# A minibinder against a ferritin/DPS domain-containing protein

The binder covers a helical surface on a ferritin/DPS domain-containing protein from the Terrabacteria group. Leucine, valine and isoleucine side chains lie there among basic and acidic residues, with a tryptophan toward one end. The binder is a helical miniprotein of 87 residues.

Target sequence: MDNPHERAAIGRELAAVLHDLVALSLTGKQLHWMAVGPLSHSLHLQLDELVDSWRSMADTVAERAITIGHTVDGQPAAVAAGTELTPVTPTEIQDNVLIHEVTHRVAAVAERVRSRLHRVGEVDLVSQDVLIGVTRELEKQQWQLRVQSGTHR

Starting binder sequence: QRLTQSEIVRRFQAYQLRSLDGMQQGERGFERMDRLDAFMSALLRGFAESREAVRAAIDAYVRWLEENPEDADEELRRLLREARRSL

A model of the two together, with the target as the first chain:
């Protein structure tokens, strides 16, 4: 990929995914602190695993962007400006409501990454491979969360 | 009937995308996709390194499919044969 306009376009797609994943990890930690109810202990453990997963994906996406020569900014102001993730109200949340809040946000990020990976794949197959992996893992998490809440039935 | 590296990658990625679009929900479907994605990543790394690395990635995935034959359809088997023949 030798075209600097193409590199910049791919870099912007990757940065948008990075911002959503960082925002998701922060929101997941926020929800982790807010959880109350009979499932709160197990949700604390589950959210920690999800946050770790989202942080690992963010790292992979950022490293790909850096490798193709794109400067990434994952600092709070850049994430807030770049993410489409909606904030939560910072107050206690019942465990069953929390599961729906996480599921909704994971689904929204997964849908946006799917849209981006198709555009990216027209230019950069390696970046597309990275985004396919992100999509697959987010959709697996979405399914697991839906089964846990009972909506899959 | 030898495929270039570019043709091999594009054919597997097309298969990968169709499989992602049609992914069955459930632990079985997700495991199949995890393994396909791992193969795809190893293939891309291999093409950046050496023919030996590409061959190793293909051979490892073929061995896994021999132990998990329900995860391979005829298209995937054909793609793997064509890729191996082209190396």
């Amino acid at each position: 990929m030798d075209n600097p306009h193409e590199r910049a376009a791919i870099g912007r797609e990757l940065a948008a995914v990075l911002h959503d994943l960082v925002a998701l990890s922060l929101t997941g930690k926020q929800l982790h602190w807010m959880a109350v109810g009979p499932l709160s202990h197990s949700l604390h453990l589950q959210l920690d695993e999800l946050v770790d997963s989202w942080r690992s994906m963010a790292d992979t996406v950022a490293e790909r962007a850096i490798t193709i020569g794109h400067t990434v900014d994952g600092q709070p102001a850049a994430v807030a400006a770049g993410t489409e993730l909606t904030p939560v109200t910072p107050t206690e949340i019942q465990d069953n409501v929390l599961i729906h809040e996480v599921t909704h946000r994971v689904a929204a990020v997964a849908e946006r990454v799917r849209s981006r990976l198709h555009r990216v794949g027209e230019v950069d197959l390696v970046s597309q491979d990275v985004l396919i992996g992100v999509t697959r893992e987010l959709e697996k998490q979405q399914w697991q969360l839906r089964v846990q809440s009972g909506t899959h039935r | 009937q030898r495929l270039t590296q570019s043709e091999i990658v594009r054919r597997f990625q097309a298969y990968q995308l169709r499989s992602l679009d049609g992914m069955q929900q459930g632990e079985r479907g997700f495991e199949r996709m995890d393994r396909l994605d791992a193969f795809m990543s190893a293939l891309l790394r291999g093409f950046a390194e050496s023919r030996e690395a590409v061959r190793a990635a293909i051979d490892a995935y073929v061995r896994w499919l021999e132990e998990n034959p329900e995860d391979a359809d005829e298209e995937l088997r054909r793609l793997l044969r064509e890729a191996r023949r082209s190396l």

In the starting design, binder helix 1 runs across target L125, I132 and L117 and reaches R114. The loop that follows meets target W143, and helix 2 returns along target K140, R136 and D129.

All structures and outcomes are computed rather than measured, with each effect drawn from a comparison of predicted interfaces. Every trial makes one replacement in the template, meaning the best binder design so far.

## Helix 1 and the loop

Against the template, the L17F variant loses heavily on predicted affinity. Binder L17 rests against target L117 and I132, whereas the phenylalanine variant cannot be placed on the target with confidence. Both side chains are hydrophobic, so the likely difficulty is shape: a broad, rigid ring may not fit where a branched leucine does.

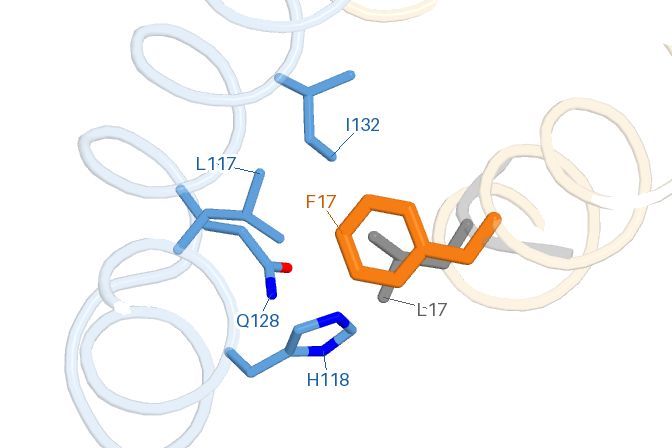
L17F is laid onto the template's pose, with the old side chain in gray, the new one in orange, and target L117, H118, Q128 and I132 in blue. Here and below, any dashes link polar atoms that lie close in one sampled model; some don't hold up in repeat predictions, and the text doesn't count them.

G26I, in the binder's loop, is predicted to strongly disfavor binding. The glycine only grazes target W143, and with isoleucine no reliable bound arrangement emerges. Glycine allows backbone angles that a β-branched residue resists, so the replacement may distort the turn between the helices.

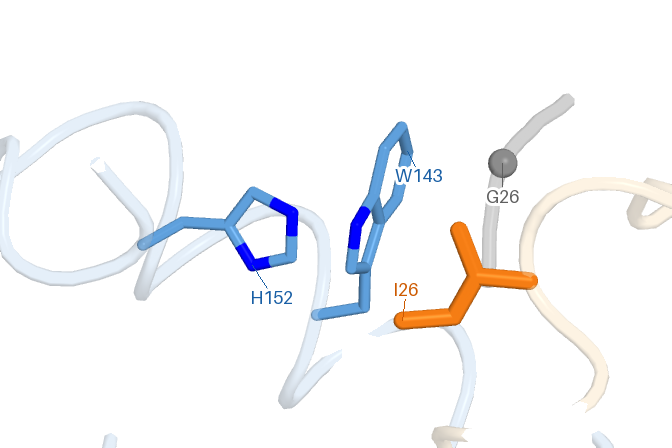
G26I is laid onto the template's pose, beside target W143 and H152.

If L20E is made, the binder is expected to bind far worse. L20, in helix 1, lies against target R114, T135 and R136, and the variant's position on the target is uncertain. A glutamate between two arginines might look attractive, but the leucine probably touches their hydrocarbon stems, where a partly buried charge would be costly.

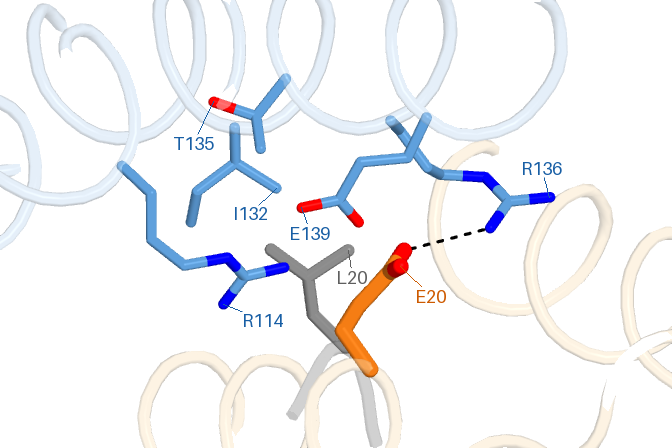
L20E is shown with target R114, I132, T135, R136 and E139.

Modelling places Q16Y far below the template. Binder Q16 leans on target I132 from helix 1, while the tyrosine variant yields no dependable complex. The ring may be too bulky for the space beside the isoleucine, though there are no new contacts to confirm this.

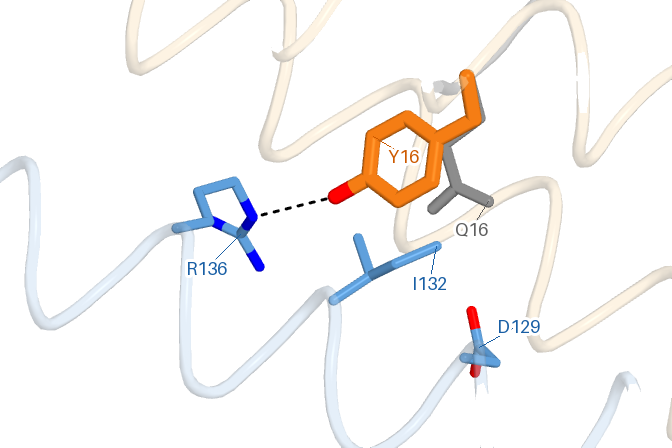
Q16Y is shown with target D129, I132 and R136.

## The rim and the salt bridges

L44M appears, in the prediction, to impair binding. L44, in binder helix 2, sits against target D129, and the methionine variant has no well-defined placement. A longer, more flexible side chain may hold this edge less firmly than a compact leucine.

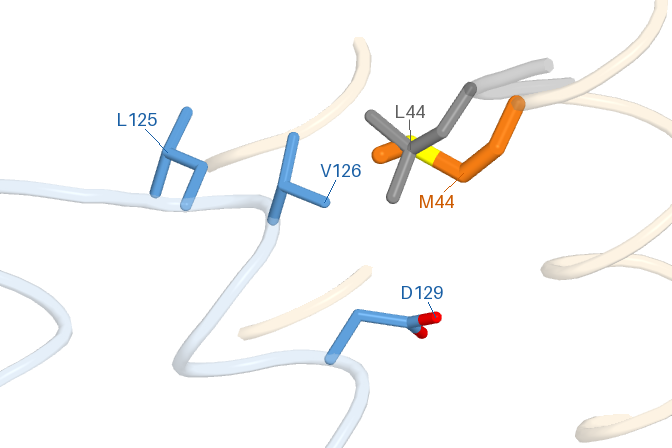
L44M is shown with target L125, V126 and D129.

The R10M variant is modelled as a far worse binder than the template. R10, in helix 1, lies over target L125, and with methionine the binding mode becomes uncertain. Methionine should suit a neighboring leucine, so that contact alone does not explain the loss. The arginine's charged, hydrogen-bonding tip may matter as well.

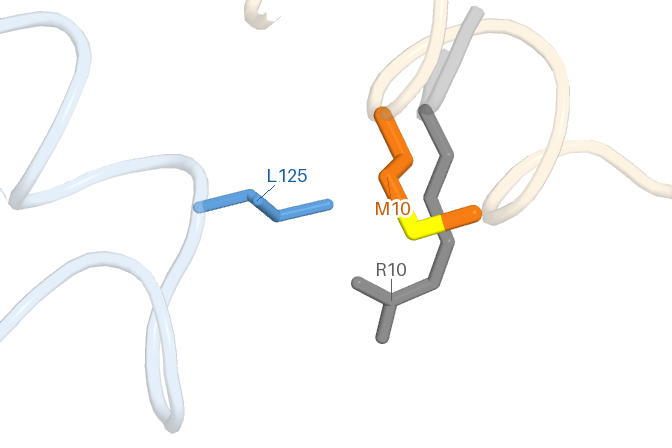
R10M is shown with target L125.

The D34Y variant falls far behind the template on predicted affinity. From helix 2, D34 forms salt bridges with target R136 and K140, although it also sits near the like charge of target E137. Tyrosine removes the charge behind both attraction and repulsion, and the variant cannot be reliably positioned. Lost charge pairing, added bulk or both may be responsible.

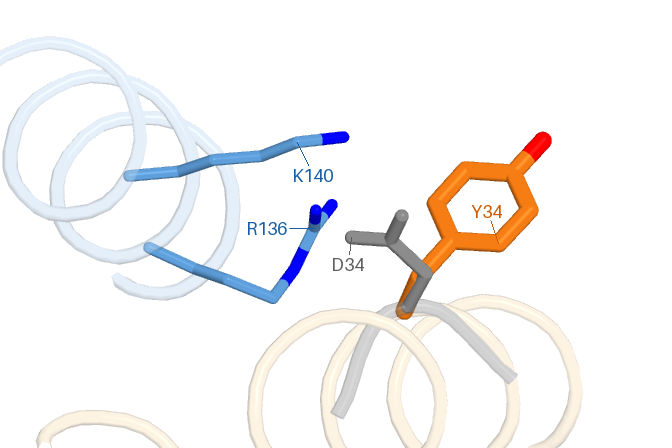
D34Y is laid onto the template's pose, beside target R136 and K140.

D21Y, late in helix 1, is computed to disfavor binding by a wide margin. Binder D21 makes a salt bridge with target R114, which a neutral tyrosine cannot reproduce, and no trustworthy complex results. The charge pair probably helps to secure this end of the helix. The starting design is still the template.

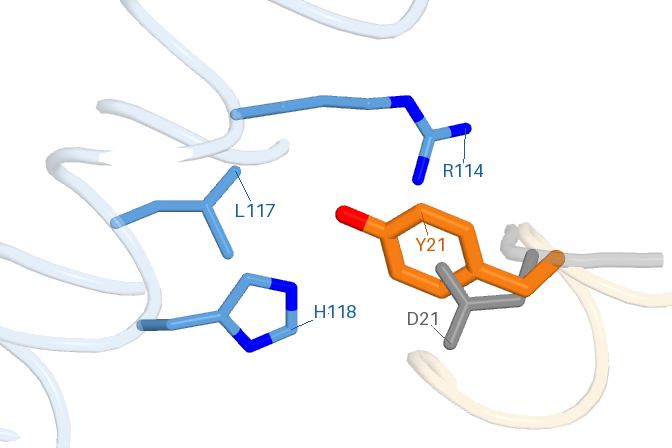
D21Y is laid onto the template's pose, beside target R114, L117 and H118.

## Helix 3 and the contacts around the target's arginines

If R51E is made, the binder is expected to bind better. Position 51 is in helix 3, and neither residue keeps a steady contact with the target. Elsewhere, binder Q16 gains a hydrogen bond to target D129. Binder D34 settles against target R136 and is no longer close to E137, but gives up its salt bridge with K140. The charge reversal may act through the binder's fold or its overall electrostatics, though the contacts do not show how. R51E is carried into the template.

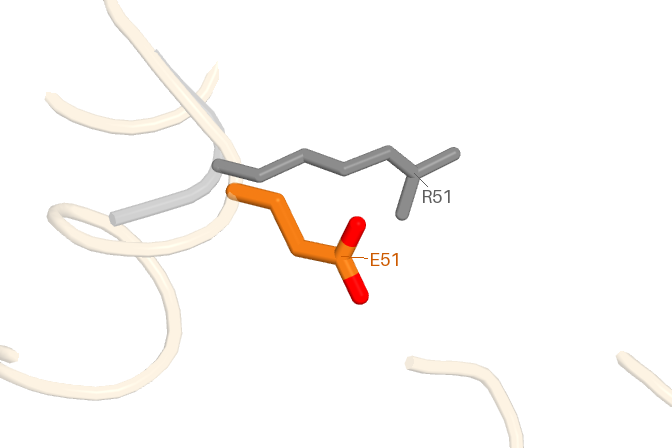
R51E is shown with no target residue close enough to be drawn.

Modelling ranks M33F below the new template. M33, in helix 2, touches target R136, and phenylalanine keeps that contact while also reaching target I132. However, binder Q16 loses its hydrogen bond to target D129, and binder D37 comes close to that same acidic residue. The ring seems to buy its extra packing by disturbing the polar groups nearby.

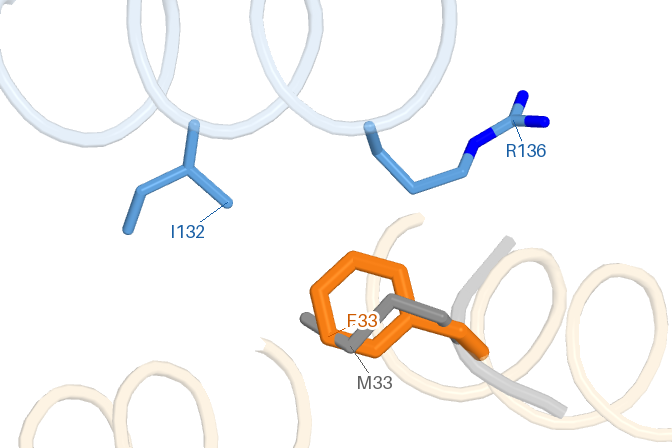
M33F is shown with target I132 and R136.

D21H appears to weaken predicted binding. Histidine lies against target R114 and hydrogen-bonds to it, in place of the aspartate's salt bridge. Binder L17 shifts from target Q128 to L117, and binder L20 leaves target I132. Target D129 again loses its bond with binder Q16 and has binder D37 close by. Taken with D21Y, this suggests that a hydrogen bond to R114 only partly substitutes for a negative charge.

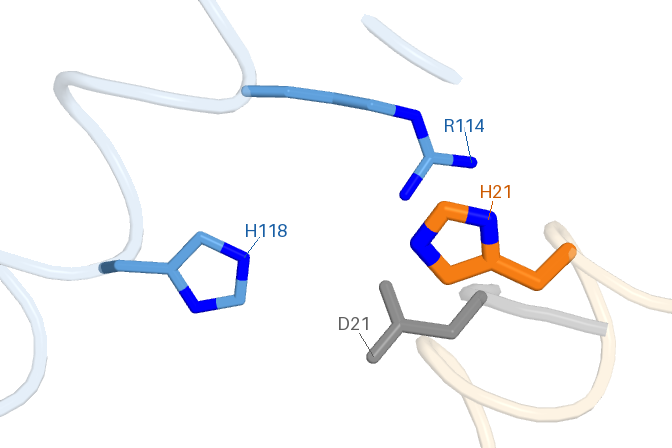
D21H is shown with target R114 and H118.

## The loop and helix 2

The Q25P variant is modelled as a far better binder than the template. Glutamine and proline both rest on target W143 from the loop. Along helix 1, binder Q13 gains contact with target I132 and binder L17 trades target Q128 for L117. The hydrogen bond from binder Q16 to target D129 is lost, as is the one from the backbone of binder L20 to target R114. Proline offers a compact ring that suits an aromatic face, and it restricts the backbone, so it plausibly holds the loop in a shape that fits the tryptophan. Q25P joins R51E in the template.

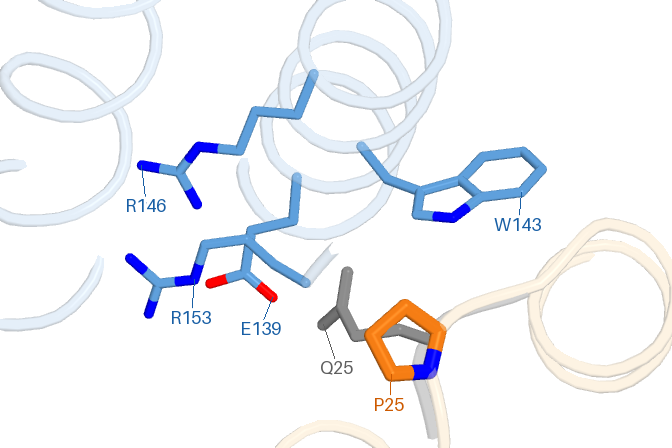
Q25P is shown with target E139, W143, R146 and R153.

Against this template, the G46A variant loses a great deal of predicted affinity. Neither residue at this helix 2 position has a lasting contact with the target, yet helix 1 changes its grip. Binder V9 leaves target L125, binder R10 loses a hydrogen bond to the backbone of target G121, and binder Q13 leaves target I132. Farther along, binder L20 gains contact with target T135 and a backbone hydrogen bond to R114. The added methyl may alter how the binder's helices fit together, loosening the early part of helix 1.

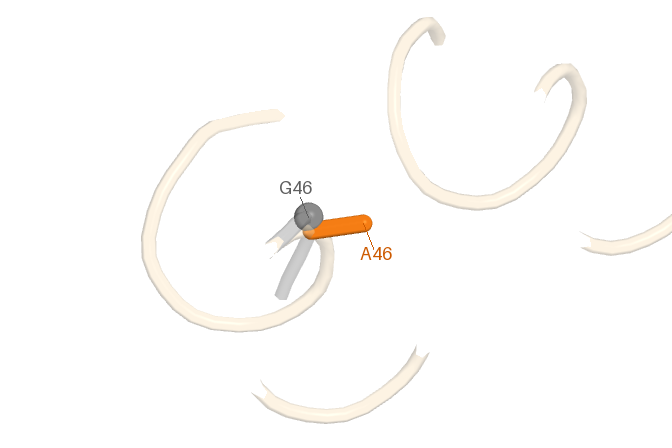
G46A is shown with no target residue near enough to appear.

M33F, tried again with P25 in place, is predicted to strongly disfavor binding. As before, the ring adds target I132 to its contact with R136, and binder D37 approaches target D129. This time binder R10 loses its bond to the backbone of target G121 and binder L17 leaves target L117, while binder L20 gains contact with target R114. The two aspartates come together in both M33F trials, which makes their repulsion a plausible part of the cost.

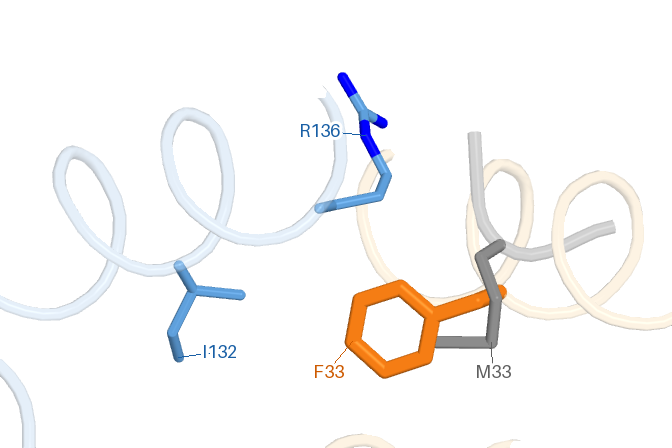
M33F is shown in the P25 template with target I132 and R136.

If F30M is made, binding is expected to be far weaker. F30, in helix 2, nestles among target E139, K140 and W143, while the methionine variant has no convincing bound position. The flat ring probably fills the space between the tryptophan and the stems of the charged residues in a way that a thin, flexible chain cannot.

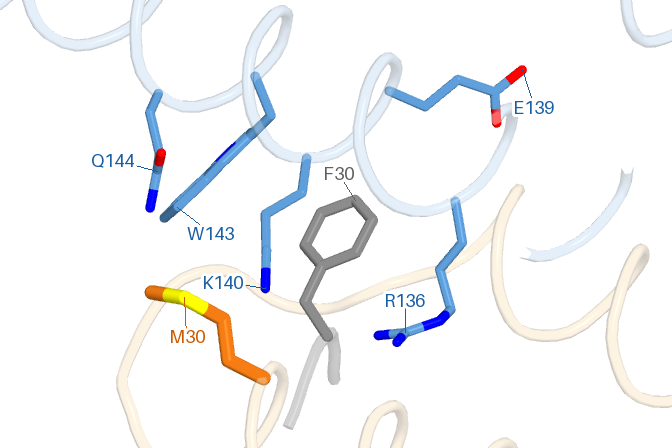
F30M is shown with target R136, E139, K140, W143 and Q144.

Modelling puts G26T far below the template. Like glycine, threonine only brushes target W143. The backbone of binder P25 gains a hydrogen bond to that tryptophan, and binder D34 stops lying against target R136. These modest changes hardly explain so large a loss. Both threonine and isoleucine are β-branched, so strain in the loop could account for both results at this position.

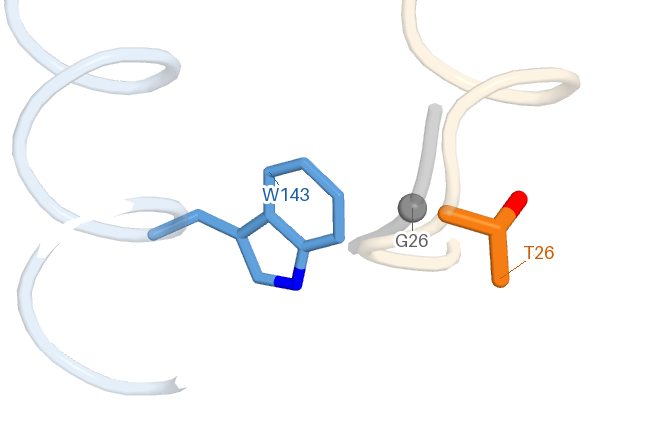
G26T is shown with target W143.

R32A appears to impair modelled binding. Neither arginine nor alanine at this helix 2 position contacts the target consistently, so the contacts offer no explanation. The arginine may instead help to stabilize the binder itself, and it stays in the template.

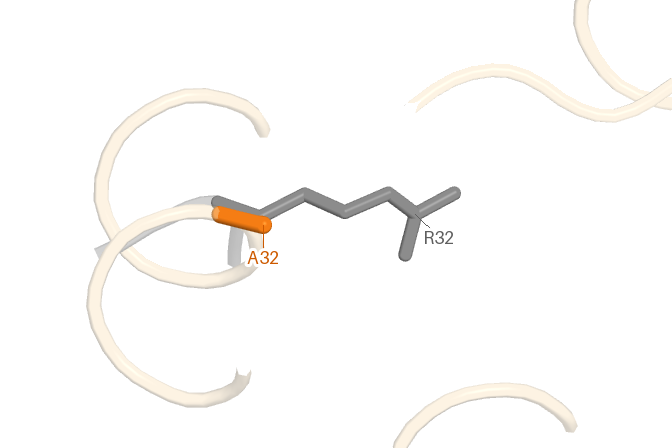
R32A is shown with no target residue within drawing range.

## The whole interface

The best design is Q25P+R51E, which is predicted to bind far better than the starting design and has a confidently modelled interface.

Final binder sequence: QRLTQSEIVRRFQAYQLRSLDGMQPGERGFERMDRLDAFMSALLRGFAESEEAVRAAIDAYVRWLEENPEDADEELRRLLREARRSL

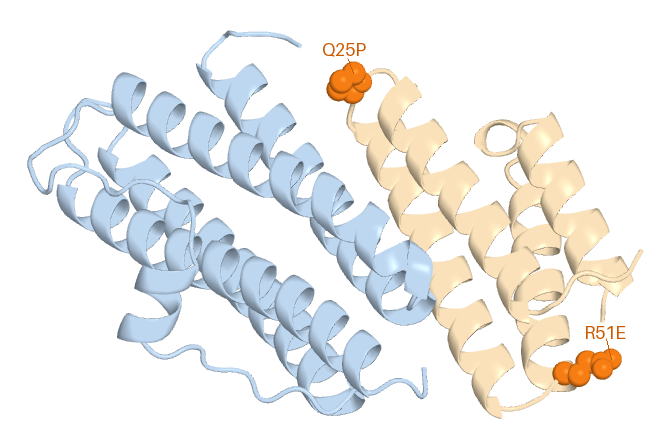
The final complex is shown with the target in pale blue, the binder in pale orange, and the side chains changed by Q25P+R51E as orange spheres.

The predictions favor a binder whose helix 1 covers the target's aliphatic patch. Binder V9 and R10 lie on target L125, Q13 and Q16 meet target I132, and L17 spans target L117 and I132. Polar tips appear useful here too, since binder R10 hydrogen-bonds to the backbone of target G121 and E122, and binder Q13 to that of L125. Leucine is preferred to the alternatives tried at binder positions 17, 20 and 44, the last lying against target V126 and D129.

Opposite the target's arginines, the predictions favor acidic side chains: binder D21 pairs with R114, and D34 and D37 pair with R136, which also has binder L20 and M33 against it. Around target W143, they favor proline at binder position 25, glycine at 26 and an aromatic ring at 30. Away from the interface, they prefer binder E51, G46 and R32, so positions without a target contact should not be assumed free to change.

The replacements that the predictions argue against are aromatic rings at binder positions 16, 17, 21, 33 and 34, β-branched residues at 26, a negative charge at 20, and methionine at 10, 30 or 44. Changes that draw binder D37 toward target D129 also deserve caution, even when they add a contact.